Tuning a minibinder against a Priestia diguanylate cyclase

The starting design is a 90-residue minibinder that rests one strand and one helix against a diguanylate cyclase from Priestia. All structures here are computed, so every effect on binding is a prediction rather than a measurement.

Target sequence: MINSWKSSGNTHGKKKSRFLLFDIDYFKAYNDTYGHIQGDECLKEVANIAKIAVFDESAFVARYGGEEFGILLPRANQYEAIKMAEAIRQQVEQRGIIHQASEVFKCVTISVGIMTVVPFENIQPISILHQADQALYEAKRRGRNRISVYSHHKEADSNV

Starting binder sequence: DNSDFVEVGLTDSEVVVDGLRITRRRRVFEFRLDGHLIRVTVITIIISDDATGEVLRISKFVDIRPIAPSDRPLDRREVMFKVVAFRLTL

Computed backbone of the complex, before any changes:
Amino acid sequence: MINSWKSSGNTHGKKKSRFLLFDIDYFKAYNDTYGHIQGDECLKEVANIAKIAVFDESAFVARYGGEEFGILLPRANQYEAIKMAEAIRQQVEQRGIIHQASEVFKCVTISVGIMTVVPFENIQPISILHQADQALYEAKRRGRNRISVYSHHKEADSNV
Amino acid sequence: DNSDFVEVGLTDSEVVVDGLRITRRRRVFEFRLDGHLIRVTVITIIISDDATGEVLRISKFVDIRPIAPSDRPLDRREVMFKVVAFRLTL
Repeated sequence: MINSWKSSGNTHGKKKSRFLLFDIDYFKAYNDTYGHIQGDECLKEVANIAKIAVFDESAFVARYGGEEFGILLPRANQYEAIKMAEAIRQQVEQRGIIHQASEVFKCVTISVGIMTVVPFENIQPISILHQADQALYEAKRRGRNRISVYSHHKEADSNV
Repeated sequence: DNSDFVEVGLTDSEVVVDGLRITRRRRVFEFRLDGHLIRVTVITIIISDDATGEVLRISKFVDIRPIAPSDRPLDRREVMFKVVAFRLTL
């Protein structure tokens, strides 16, 4: 499985892949307010926005349990990943889906965590999951409806 | 208790609408992680110009659902990452 990933990616220059993890801000409150049928329609709308934003053959949108979304961007640098995440975030906000129970925003928004996946190193799944979780948590902690890039001192310094 | 991915379903469909050929492939896989049975549905949609055959858009979507539980804890992010890594082999 990992070998196939390496052969489908940019093999020259050892470009990093980026993974976006996101969910809908205050989605439990959305369901509590509007019911699960409207919640399912909201999820479909957000999923469609993400699918439209991602059309490269090697990139894709994954959805777990209907509530969490992942996007893999093979061979993407940090600016490309931020640009993609920001485009999706803006389109979700601009759609203007009413969310009266959102404490900060009166429409549906998403929070996004961005992390780096390096295909040529020993990959420790728990470390990668920790990075995704921390980045998404940081976006939510800073006020939601925003993007956060997972930062360890070396990588964050070199990209800013 | 973990297992490899096993393909358990495949459905193809095709329609032509307003000069566009829309091809949809739905593949269903299952695997076990920490005793949980996880279903992965992979949908690939190809939109092409029906007259010229030019591919205009490829969209890929993956739906992940636990379908049989286990007594062991299940880390949802580990599931997501394993599926993302698997999807890159398709």

The binder's fourth strand pairs with a target strand, with binder Lys60, Val62 and Ile64 making backbone hydrogen bonds to target Val61 and Arg63. Alongside it, the binder helix lays Met80, Phe81, Val84 and Leu88 across a largely hydrophobic surface. Binder Arg76 and Arg77 form salt bridges with target Glu68 and Asp133, respectively. All mutations below are in the binder.

1. The mutation is p.Leu88Val. Of the two, the starting design and this variant, the better predicted binder is the starting design. Binder Leu88 sits near the end of the helix, against target Trp5 and Leu72. Valine has less reach and is less comfortable in a helix, either of which could matter, but the variant cannot be placed reliably enough to tell.

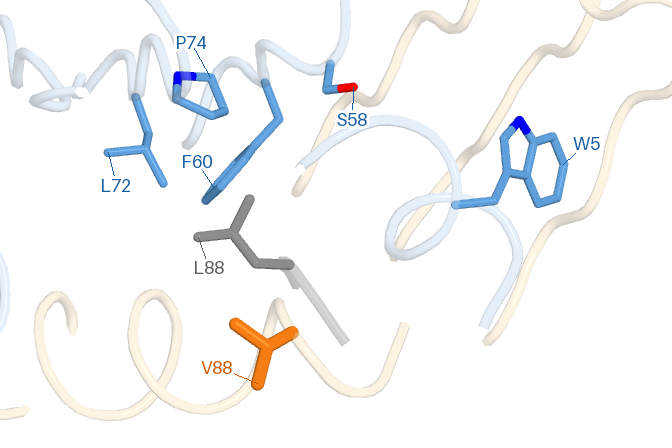
Binder p.Leu88Val near target Trp5, Leu72 and Pro74, with the old side chain gray, the new one orange and target residues blue. Throughout, dashed lines are the polar contacts of just the one model drawn; only those that persist from model to model count as bonds in the text.

2. The interaction made by the p.Met80Thr, p.Phe81Thr and p.Leu88Gln variant is predicted to lose strength against the start. Binder Met80 originally covers target Ala62, Tyr64, Phe69 and Gly70, while binder Phe81 meets target Ile128 and Leu129. Making three helix positions polar probably removes too much hydrophobic surface. No dependable binding mode emerges, and the blame cannot be divided among the mutations.

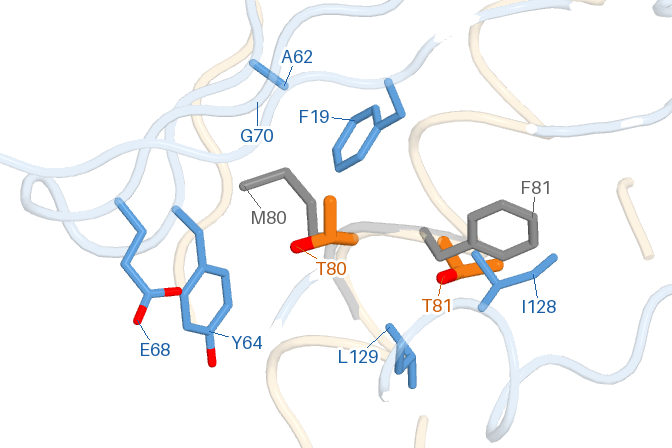
Binder p.Met80Thr and p.Phe81Thr, overlaid on the earlier pose, near target Ala62, Tyr64, Ile128 and Leu129.

3. With p.Phe81Glu in place, the modelled binder appears to underperform the start. The new contacts are uncertain, but the old ring lies against target Ile128 and Leu129. A carboxylate there would give up water without gaining a partner from either side chain, a plausible reason for the loss.

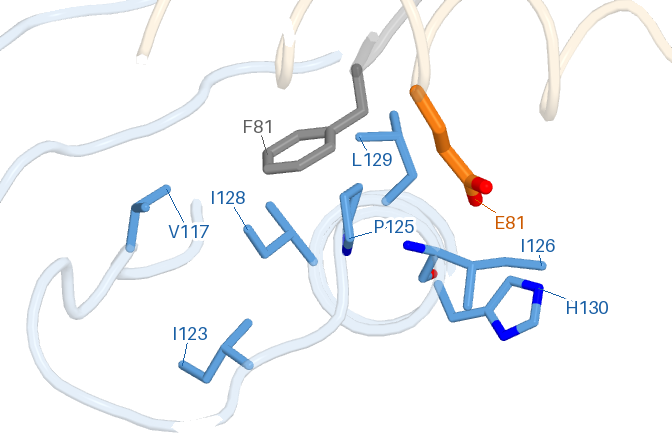
Binder p.Phe81Glu beside target Pro125, Ile128 and Leu129.

4. For p.Met80Lys, the predicted binding outlook is negative relative to the start. Lysine is long and flexible like methionine, but it would carry a charge into the patch around target Ala62 and Tyr64. The cost of burying that charge is an inference, since the variant has no well-defined placement.

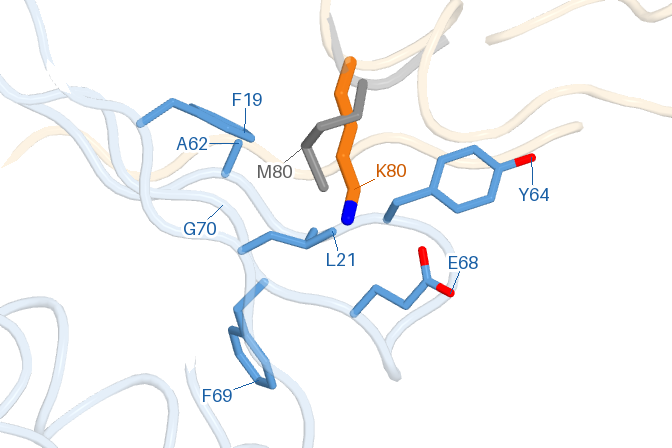
Binder p.Met80Lys, overlaid on the earlier pose, near target Ala62, Tyr64 and Gly70.

5. Given p.Lys60Thr, p.Arg76Leu and p.Arg77Val, the binder is expected to bind worse than the start. Binder Lys60 originally hydrogen bonds to the backbone of target Glu57, and the arginines pair with target Glu68 and Asp133. Removing three positive charges near acidic residues likely spoils the electrostatic match, though the new geometry is unresolved and no mutation is isolated.

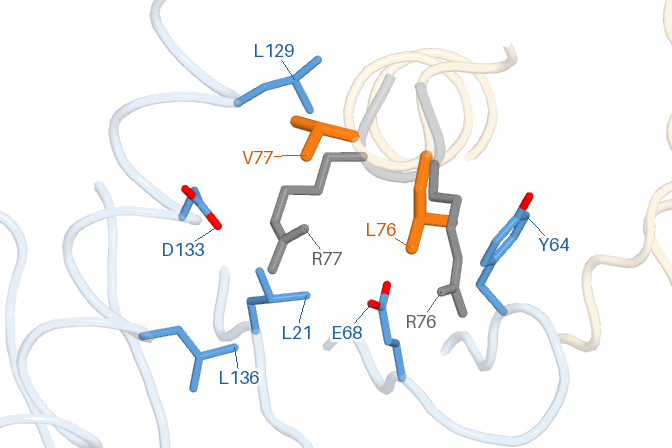
Binder p.Arg76Leu and p.Arg77Val, overlaid on the earlier pose, near target Tyr64, Glu68 and Asp133.

6. Between the start and the p.Phe61Asp variant, the better predicted binder is the start. On the pairing strand, binder Phe61 leans against target Lys51, Val61 and Arg63. Aspartate might seem suited to those two basic neighbors, yet it yields no trustworthy complex. Their long side chains also offer nonpolar surface, which a ring probably uses better than a short acid can.

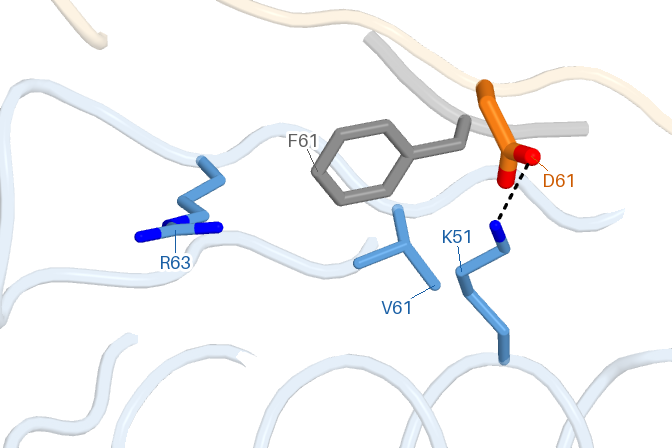
Binder p.Phe61Asp with target Lys51, Val61 and Arg63.

7. The interaction made by p.Ile64Asp is computed to be weaker than that of the start. Binder Ile64 hydrogen bonds to target Arg63 through the backbone and rests against target Tyr64. Aspartate is a poor strand former and offers little hydrophobic surface, so both roles may suffer, although the variant's position is too uncertain to confirm this.

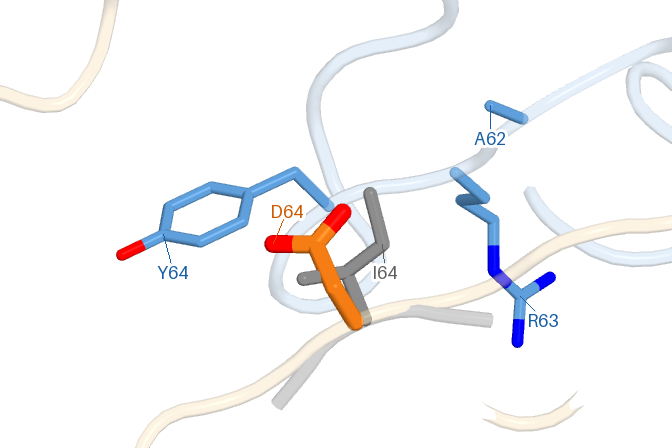
Binder p.Ile64Asp, overlaid on the earlier pose, beside target Ala62, Arg63 and Tyr64.

8. With p.Ser59Gln in place, the binder is predicted to outbind the start. This strand position only grazes target Lys51 before and after, and binder Met80 loses its contact with target Tyr64, so the contacts do not explain the gain. The mutation is carried forward, making this the best design so far.

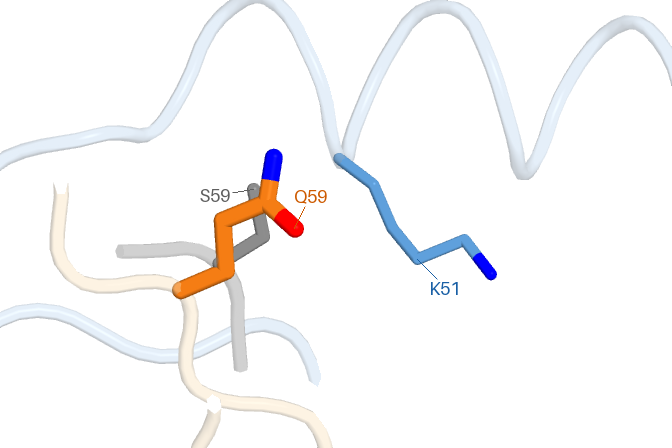
Binder p.Ser59Gln near target Lys51.

9. For p.Arg87Leu, the predicted outlook is strongly positive against the best design so far. Arginine at this helix position touches target Phe60, whereas leucine reaches both Phe60 and Leu72. A nonpolar side chain presumably suits that patch better than a charged one. Elsewhere, binder Val84 gains contact with target Leu72, and binder Arg76 hydrogen bonds to the backbone of target Tyr64. Some contacts disappear, including the hydrogen bond from binder Lys60 to target Glu57. The binder keeps Leu87 along with Gln59.

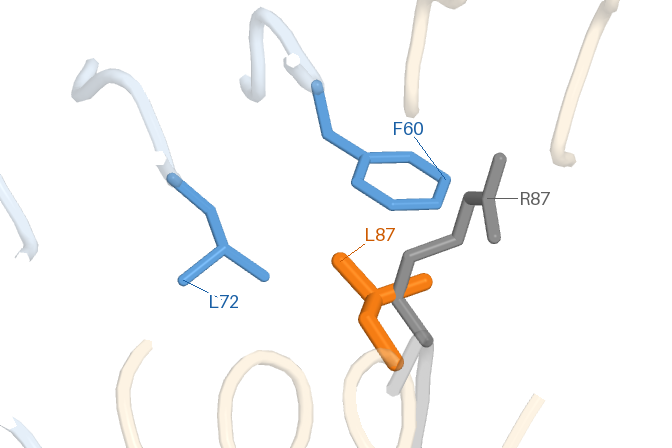
Binder p.Arg87Leu with target Phe60 and Leu72.

10. If the binder is given p.Asp63Met, p.Leu74Tyr and p.Leu88Tyr, it is expected to bind far worse than the best design so far. Binder Met63 makes fuller contact with target Arg63 than aspartate does, and binder loop position 74 still just brushes target Tyr64. Binder Tyr88 keeps target Ser17 and Leu72, adds a hydrogen bond to that serine, and trades target Pro74 for Pro119. These contacts do not account for so large a drop.

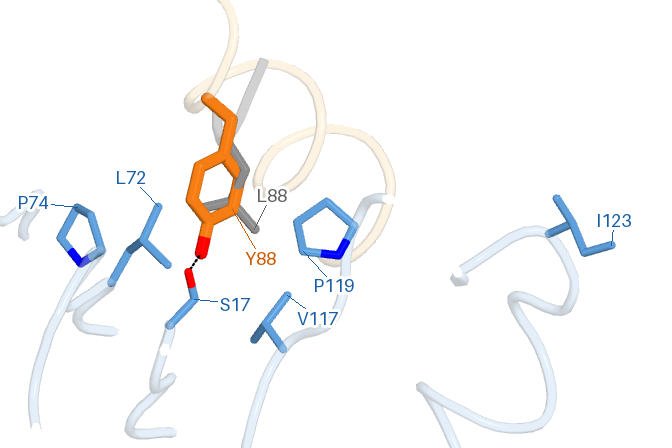
Binder p.Leu88Tyr among target Ser17, Leu72, Pro74 and Pro119.

11. This design combines p.Val62Met, p.Val79Trp and p.Leu88Ile. Of the two, the variant and the best design so far, the latter is the better predicted binder by a wide margin. Binder Met62 retains the strand pairing but loses target Phe60. Binder Trp79 gives up target Tyr64 and only skims Gly65, while binder Ile88 exchanges target Leu72 and Pro74 for Val117. Hydrogen bonds to the backbone of target Tyr64 and Gly65 also vanish. All three replacements are hydrophobic, which suggests that shape matters too, though their effects cannot be separated.

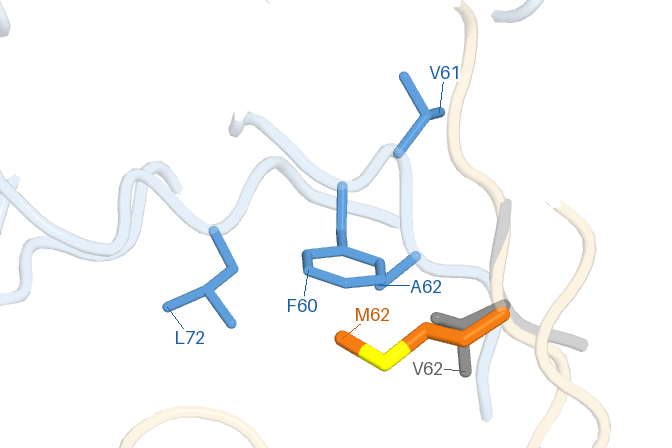
Binder p.Val62Met beside target Phe60, Val61 and Ala62.

12. The interaction made by the p.Arg77Glu variant loses predicted strength against the best design so far. In that design, binder Arg77 touches target Leu21 and forms salt bridges with target Glu68 and Asp133. Glutamate loses these, settles against target Leu129 and brings its negative charge close to target Asp133. Swapping attraction for repulsion is the likely cost.

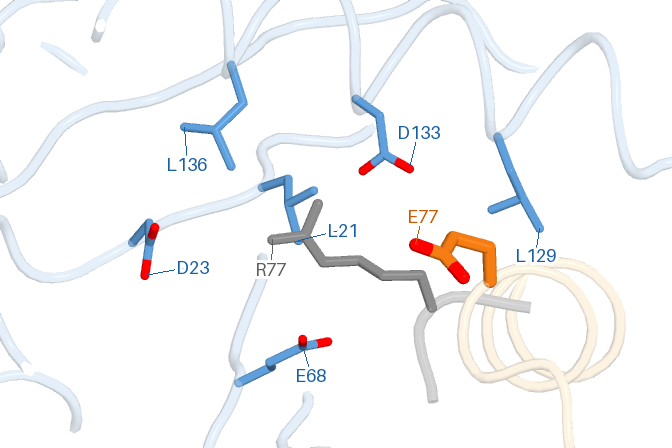
Binder p.Arg77Glu near target Leu21, Glu68, Leu129 and Asp133.

13. With p.Phe81Trp in place, the modelled binder appears to match the best design so far. The phenylalanine now contacts target Phe19, Met115, Leu129 and Ala132. Tryptophan keeps target Leu129 but otherwise lies against target Val117, Pro125 and Ile128. One set of hydrophobic contacts seems to substitute for another, and the mutation is not kept.

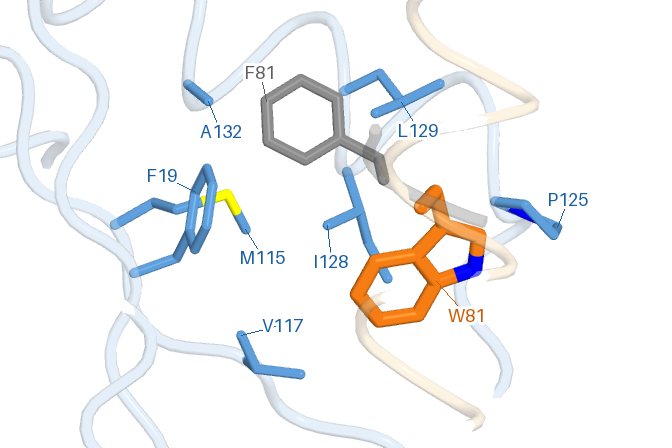
Binder p.Phe81Trp among target Phe19, Met115, Pro125, Ile128 and Leu129.

14. For p.Phe81Gly, p.Lys82Arg and p.Ala85Leu together, the predicted outlook is positive relative to the best design so far. Glycine gives up nearly all of the ring's packing, but two binder helix positions with no consistent contact now engage: Arg82 meets target Pro125, and Leu85 covers target Ile123, Pro125 and Ile128. Binder Arg77 loses its salt bridges, while binder Arg76 gains one with target Asp133. The new packing may outweigh the missing ring, though no single mutation can be credited. All three are carried forward.

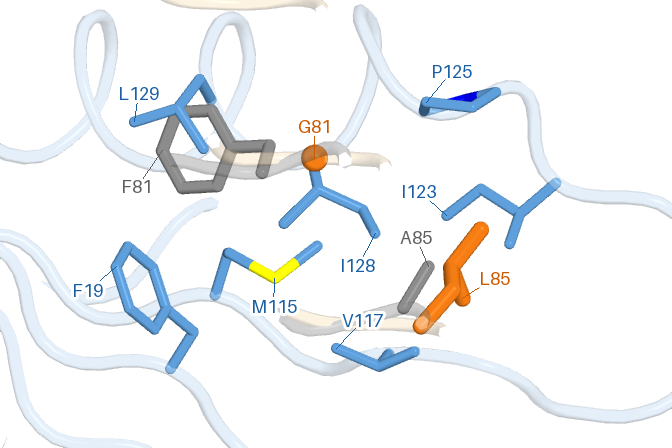
Binder p.Phe81Gly and p.Ala85Leu near target Ile123, Pro125, Ile128 and Leu129.

15. Given p.Ile64Met, p.Gly81Tyr and p.Leu88Gln, the binder is expected to bind much worse than the best design so far. Binder Met64 keeps the backbone pairing and adds packing against target Arg63, and binder Tyr81 reaches target Pro125, Ile128 and Leu129. The salt bridge to target Asp133 passes back from binder Arg76 to Arg77. Binder Gln88 hydrogen bonds to target Ser17 but abandons target Leu72 and Pro74. That lost packing is one possible cause, but the other mutations may contribute.

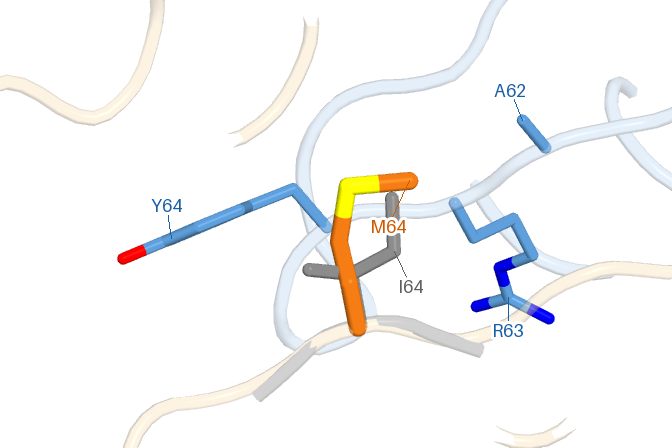
Binder p.Ile64Met with target Ala62, Arg63 and Tyr64.

16. Between the p.Lys60Glu variant and the best design so far, the latter is by far the better predicted binder. Either side chain rests on target Phe60, and the backbone bond to target Val61 survives. Nearby, however, binder Arg57 loses its hydrogen bond to target Val54, and binder Ile58 loses contact with target Glu57. Repulsion between the new glutamate and target Glu57 may loosen this end of the strand.

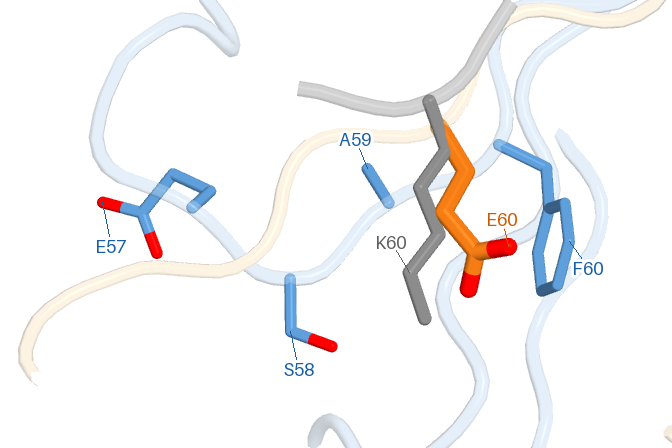
Binder p.Lys60Glu near target Glu57 and Phe60.

The best design overall is design 14, carrying p.Ser59Gln, p.Phe81Gly, p.Lys82Arg, p.Ala85Leu and p.Arg87Leu. It is predicted to bind far better than the start, and its interface is modelled with confidence.

Final binder sequence: DNSDFVEVGLTDSEVVVDGLRITRRRRVFEFRLDGHLIRVTVITIIISDDATGEVLRIQKFVDIRPIAPSDRPLDRREVMGRVVLFLLTL

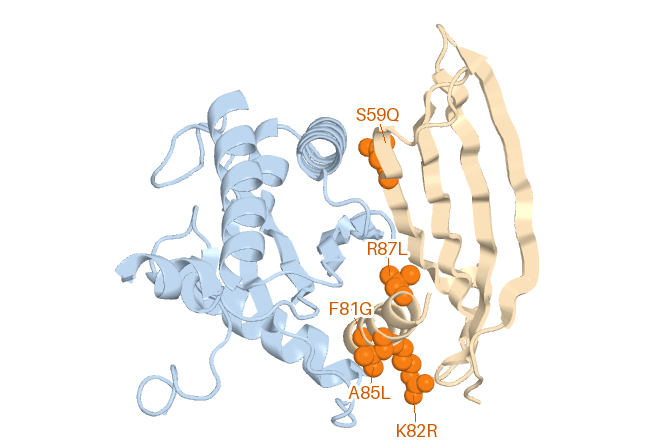
The final complex, with the target pale blue, the binder pale orange and side chains that differ from the start as orange spheres.

Against this target, the predictions favor a binder strand whose positions 60, 62 and 64 pair with the backbone of target Val61, Arg63 and Gly65. On that strand they prefer Lys60, followed by hydrophobic Phe61, Val62 and Ile64. The binder helix does best with positive charge at 76 and 77, near target Glu68 and Asp133, and nonpolar side chains at 79, 80, 84, 87 and 88 over target Tyr64, Phe19, Phe60 and Leu72. Leucine is favored over arginine at binder position 87 and over valine at 88. Binder position 81 accepts phenylalanine or tryptophan, or even glycine when accompanied by Arg82 and Leu85.

The predictions disfavor acids at binder positions 60, 61, 64, 77 and 81, and lysine at 80. Every design that replaces binder Leu88 also fares worse, although only the valine is tested alone.